# Designing a minibinder against an asparaginase

The target is an asparaginase from *Sulfurospirillum* sp., or possibly one domain of it.

Target sequence: MGVALIEILITGGTIAKSYDEISGELIFDEEHLKKMILQSRVNFKPKITKLFLKDSLDMDEDDRQMIYEAVNSSSSKKIIILHGTDTMVQTASKLSTITGKRIILTGAMIPYAFKNSDALFNLGSAFGAIGTNESGVFILMNGTTFKWDEVKKDKKLGEFVKKI

Starting minibinder, 80 residues: GRFDPDLDEDLELAVRYGEYHSRRGAVDILVALLRQAGLIDERVEAYLDRLFDAAERNDREEFRRYAERLLAYARRLMAQ

The target's site combines nonpolar and aromatic side chains (Tyr19, Leu26, Ile110, Pro111, Phe114) with polar ones (Glu25, Lys115, Asn116) and a lysine-rich stretch from Lys153 to Leu157. The binder meets it mainly with helices 1 and 2 and their connecting loop.

All structures and binding effects here are computed, not measured. Each trial mutates the best design so far, called the template, and is compared with it.

## Trial 1: L7A, L13G, A14L

Under L7A, L13G and A14L, the interface is predicted to become much weaker. In helix 1, Leu13 packs against target Tyr19 and Phe114; glycine gives up that packing and tends to destabilize helices. Leu14 still meets Phe114, Ala7 loses a marginal contact, and the binder's hold on target Lys115 loosens.

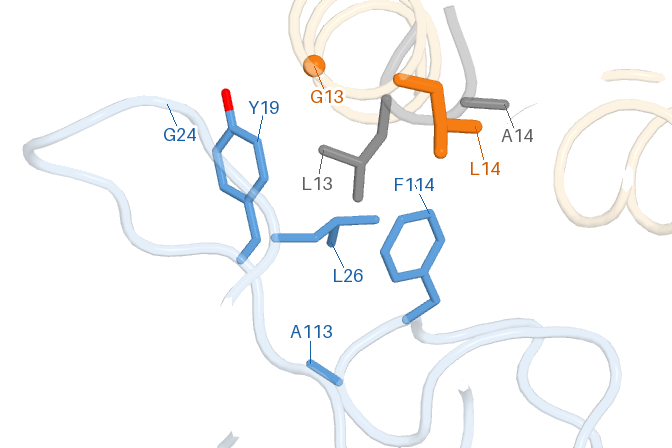
L13G and A14L near target Tyr19 and Phe114, with old side chains gray, new ones orange and target residues blue. The close-ups each come from a single predicted structure, whose polar contacts are dashed; some don't hold up in repeat predictions, and the text doesn't count them.

## Trial 2: S22N, E62A

The binder with S22N and E62A should bind less avidly than the template, by prediction. Neither loop position 22 nor position 62 in helix 4 touches the target steadily, before or after. A hydrogen bond to the backbone of target Gly24 passes from binder Arg16 to His21, but the contacts offer no clear explanation.

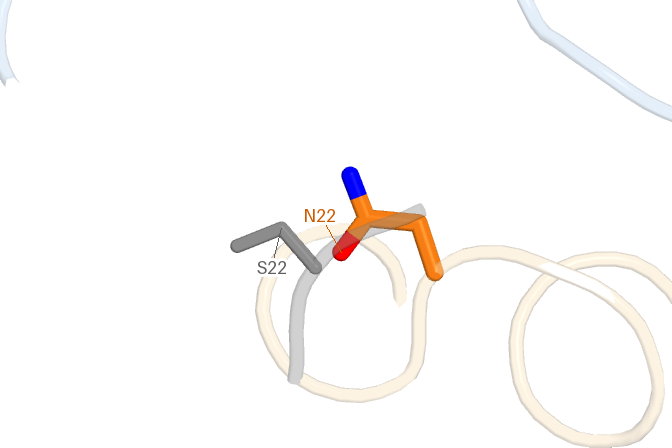
S22N, with no target residue near enough to draw.

## Trial 3: I29L, Q36N

With I29L and Q36N, predicted binding worsens sharply. Both lie in helix 2. Ile29 packs against target Pro111 and Phe114, whereas the differently branched leucine keeps only Pro111. Asn36, shorter than glutamine, loses the hydrogen bond to the backbone of target Asn116. Shape and reach may both matter.

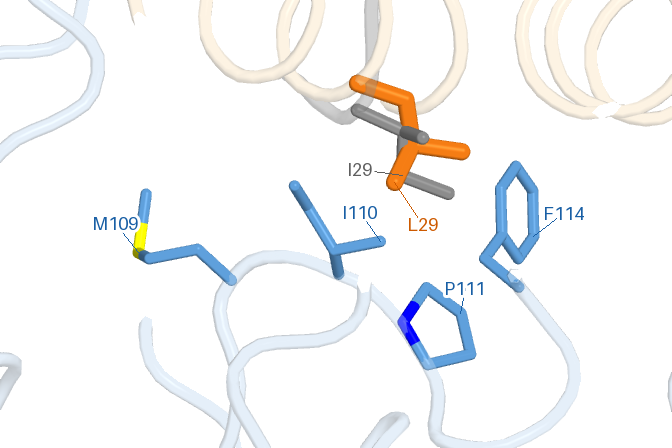
I29L beside target Pro111 and Phe114.

## Trial 4: R16K, Y17M, I29Y

Under R16K, Y17M and I29Y, the modelled interface weakens. Lys16 lacks arginine's hydrogen bonds to target Tyr19 and Gly24. Met17 trades a hydrogen bond to target Lys17 for wider packing, and Tyr29 adds target Leu26 to its neighbors. The added packing apparently fails to offset the losses.

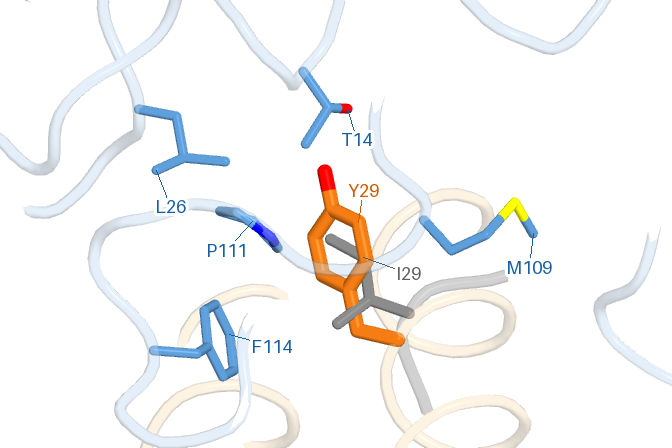
I29Y among target Leu26, Pro111 and Phe114.

## Trial 5: L13F, V31A, L33F

The binder with L13F, V31A and L33F is expected to bind far less avidly, and no reliable bound arrangement emerges. Leu13 and Leu33 both pack against target Phe114 in the template, so larger, rigid rings may crowd that patch. Val31 only grazes the target.

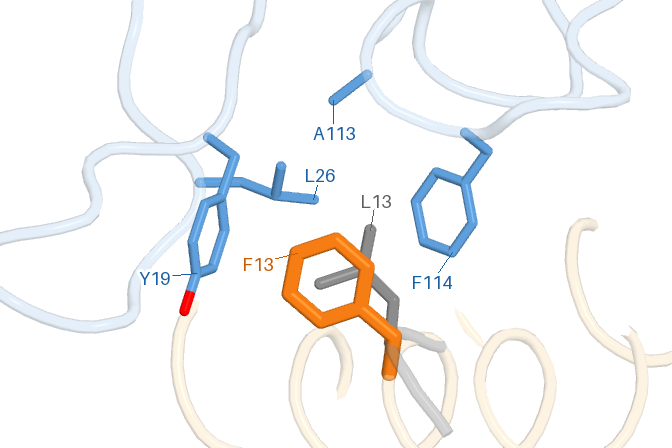
L13F near target Tyr19 and Phe114.

## Trial 6: L7Y, L33D, F52Y

With L7Y, L33D and F52Y, computed binding deteriorates greatly, leaving the binder's placement uncertain. Leu7 and Phe52 are peripheral to the interface. Asp33 puts a charge where leucine meets target Ile110 and Phe114, a plausible penalty, though not one tested alone.

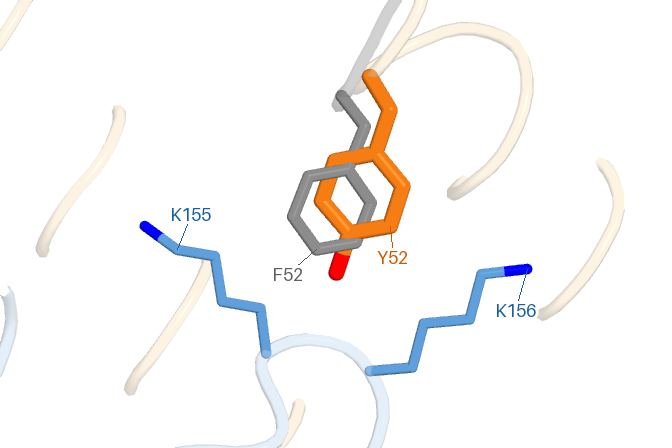
F52Y near target Lys155 and Lys156, with the variant overlaid on the earlier design's pose.

## Trial 7: L13M, S22N

Under L13M and S22N, the interface is predicted to become neither appreciably stronger nor weaker. Flexible, nonpolar methionine preserves leucine's packing against target Tyr19 and Phe114, while Asn22 merely brushes target Asp55. The template stays unchanged.

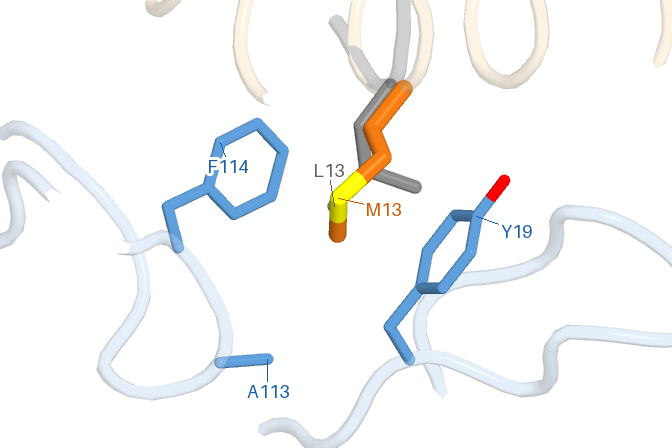
L13M beside target Tyr19 and Phe114.

## Trial 8: E9D, R35Q, Q36D

The binder with E9D, R35Q and Q36D is predicted to bind much less avidly. Asp9 retains the salt bridge to target Lys115. Gln35, however, loses arginine's hydrogen bonds to the backbone of target Lys156 and Leu157, and Asp36 loses the bond to target Asn116. The damage probably lies in helix 2.

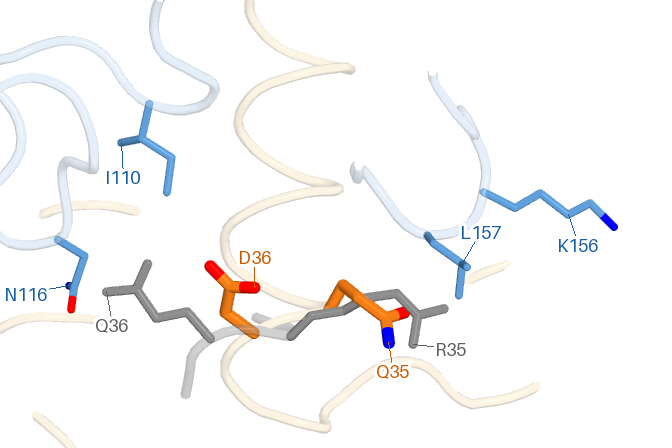
R35Q and Q36D near target Asn116, Lys156 and Leu157.

## Trial 9: D10M, Q36R

With D10M and Q36R, predicted binding falls steeply, and the complex cannot be modelled with confidence. Asp10 hydrogen-bonds to the backbone of target Lys115 and Asn116 and to the Asn116 side chain, a role methionine cannot fill. Arg36 also brings bulk and charge to glutamine's place beside that loop.

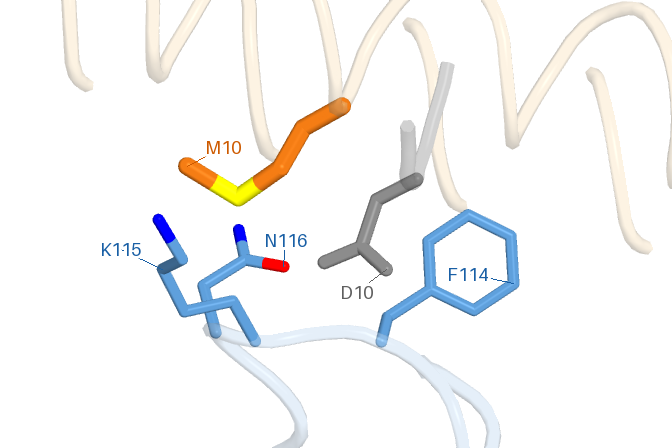
D10M beside target Phe114, Lys115 and Asn116.

## Trial 10: Y17A, H21K, S22N

Under Y17A, H21K and S22N, the modelled interface becomes stronger. Small Ala17 packs against target Tyr19 and Leu26. Lys21 replaces histidine's hydrogen bonds to target Lys17 and Asp55 with a salt bridge to target Glu25. Asn22 now packs against Leu26 and hydrogen-bonds to its backbone.

S22N brought no gain in earlier combinations, so removing the tyrosine or changing the histidine may let the loop settle differently. All three mutations enter the template.

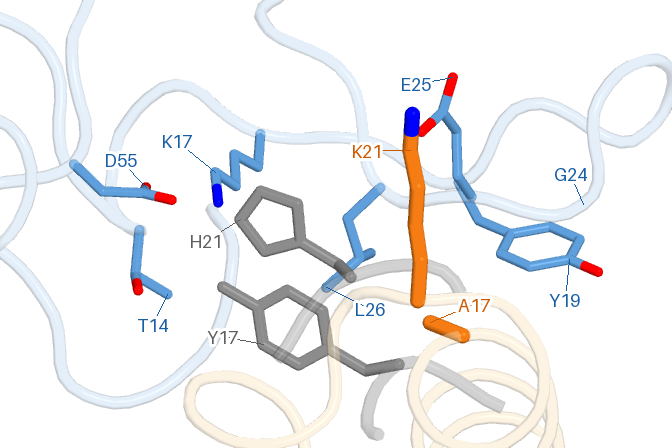
Y17A and H21K near target Lys17, Tyr19, Glu25 and Leu26.

## Trial 11: D10P, A14S, R16M

The binder with D10P, A14S and R16M is expected to bind less avidly than the new template. Pro10 still touches target Phe114 but loses aspartate's hydrogen bonds, the likeliest cost. Ser14 and Met16 make much the same contacts as their predecessors.

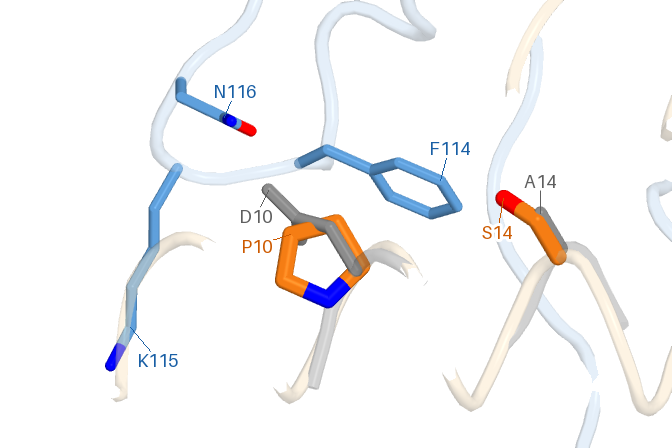
D10P and A14S near target Phe114, Lys115 and Asn116.

## Trial 12: A17I, D28E, V31P

With A17I, D28E and V31P, computed binding worsens. Ile17 reaches target Phe114, but binder Asn22 loses its backbone hydrogen bond to the target. Glu28 forfeits the salt bridge to target Lys153 while staying near the like-charged target Asp86. Pro31 makes no steady contact and may distort helix 2.

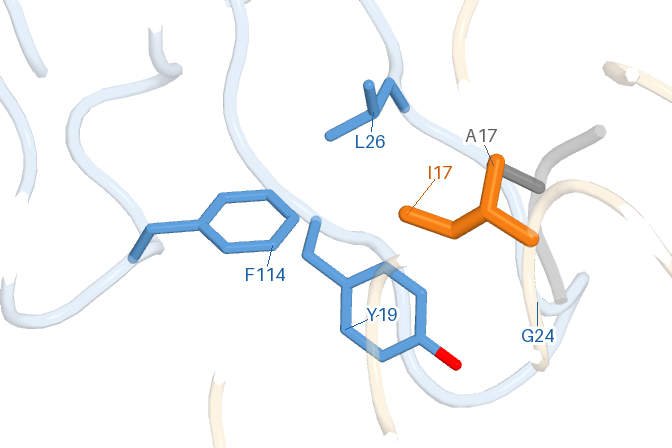
A17I among target Tyr19, Leu26 and Phe114.

## Trial 13: E19I, G25T

Under E19I and G25T, the predicted interface strengthens. Threonine supplies a side chain where glycine has none, adding packing between helix 2 and target Leu26. This is the more direct explanation, although position 19, which has no steady target contact, could act through the binder's fold. Both mutations join the template.

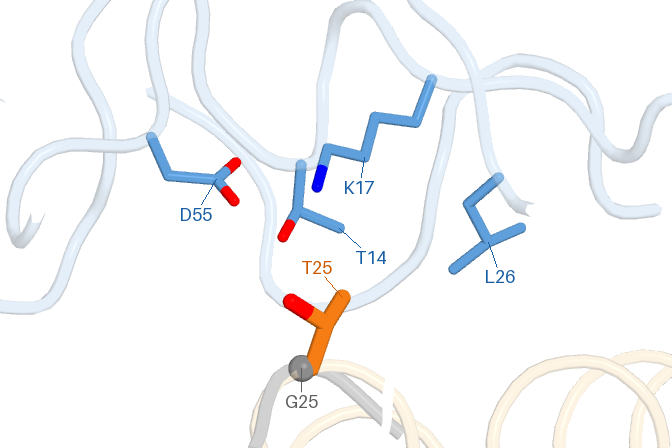
G25T near target Thr14, Lys17 and Leu26.

## Trial 14: K21Y, R35M

The binder with K21Y and R35M should bind far less avidly, according to the prediction. Tyr21 packs against target Ser23 and Glu25 but cannot form lysine's salt bridge. Met35 still packs against target Leu157 but cannot hydrogen-bond to its backbone. Packing seems a poor substitute for these polar interactions.

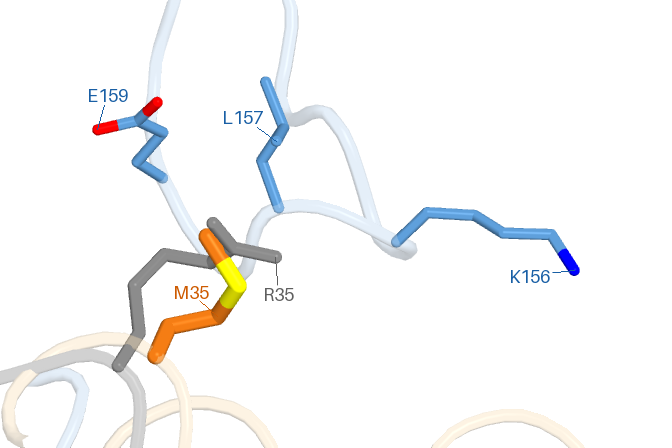
R35M beside target Lys156, Leu157 and Glu159.

## Trial 15: K21N, N22S, V31A

With K21N, N22S and V31A, modelled binding declines. Ser22 keeps the contacts with target Leu26, but neutral Asn21 loses the salt bridge to target Glu25. Ala31 withdraws from the target's lysine-rich stretch, as do binder Asp49 and Phe52 in helix 3. Either loss could contribute.

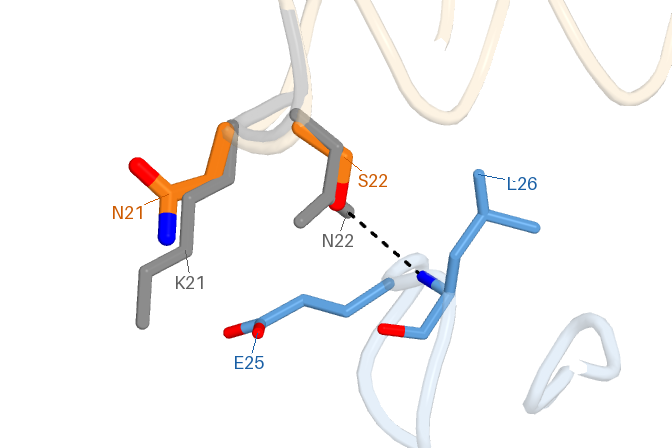
N22S and K21N beside target Glu25 and Leu26.

## Trial 16: L13M, Y20R

Under L13M and Y20R, predicted interface strength stays about the same. Methionine again preserves the packing at position 13. Arg20 keeps tyrosine's contacts with target Gly24 and Glu25 and adds a hydrogen bond to the backbone of target Ser23, while helix 2 loses some packing. Neither mutation is kept.

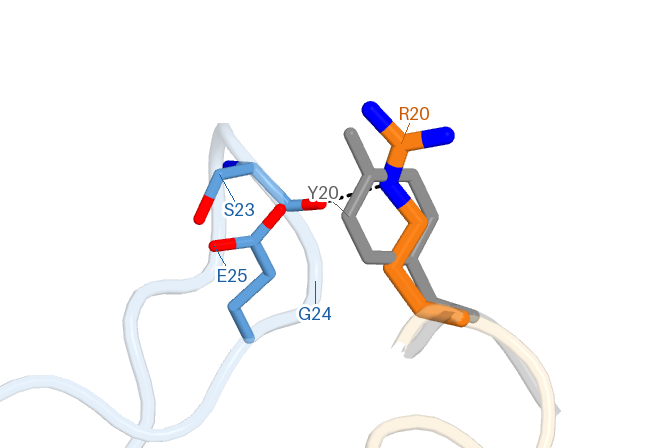
Y20R beside target Ser23, Gly24 and Glu25.

## Trial 17: D10E, N22H, A32G

The binder with D10E, N22H and A32G is expected to bind less avidly than the template. Glu10 preserves aspartate's hydrogen bonds, so the cost may lie elsewhere. His22 loses the bond to the backbone of target Leu26, and Gly32 surrenders alanine's packing against target Met109 and Ile110.

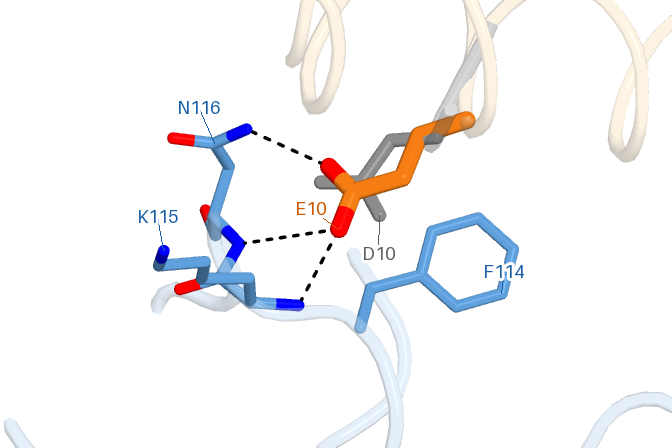
D10E beside target Phe114, Lys115 and Asn116.

## The final design

The best design comes from trial 13 and carries Y17A, E19I, H21K, S22N and G25T. It is predicted to bind better than the starting design, with a confidently modelled interface.

Final sequence: GRFDPDLDEDLELAVRAGIYKNRRTAVDILVALLRQAGLIDERVEAYLDRLFDAAERNDREEFRRYAERLLAYARRLMAQ

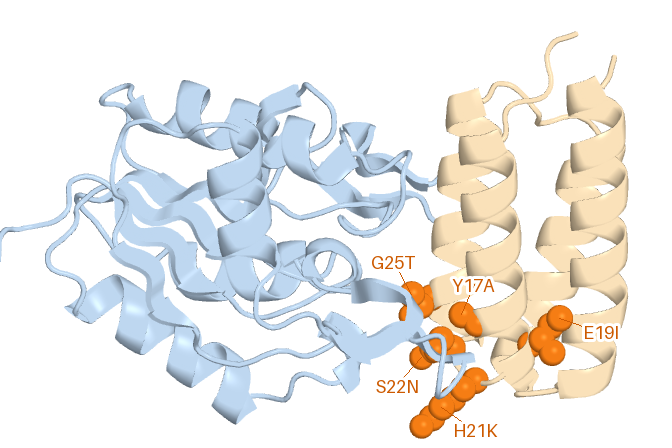
The final complex, with the target pale blue, the binder pale orange and side chains changed from the start as orange spheres.

## What this target wants from a binder

Because the mutations came in groups, preferences at single positions are inferences. The predictions favor moderately sized nonpolar side chains over the target's Tyr19, Ile110 and Phe114: leucine or methionine at binder position 13, with Ile29, Ala32 and Leu33. Around target Leu26, they favor Ala17, Thr25 and a small hydrogen-bonding residue at 22.

Polar anchors surround this packing. The favored binder has a carboxylate at 10 and Gln36 for the target's Lys115–Asn116 loop, Lys21 for target Glu25, Asp28 for target Lys153, and Arg35 for the backbone of target Leu157. Position 20 appears to accept tyrosine or arginine.

The predictions argue against glycine at packing positions, aromatic rings at 13, 29 or 33, charge at 33, and proline in the interface helices. They also discourage trading a salt bridge or a hydrogen bond to the target's backbone at these anchors for packing alone.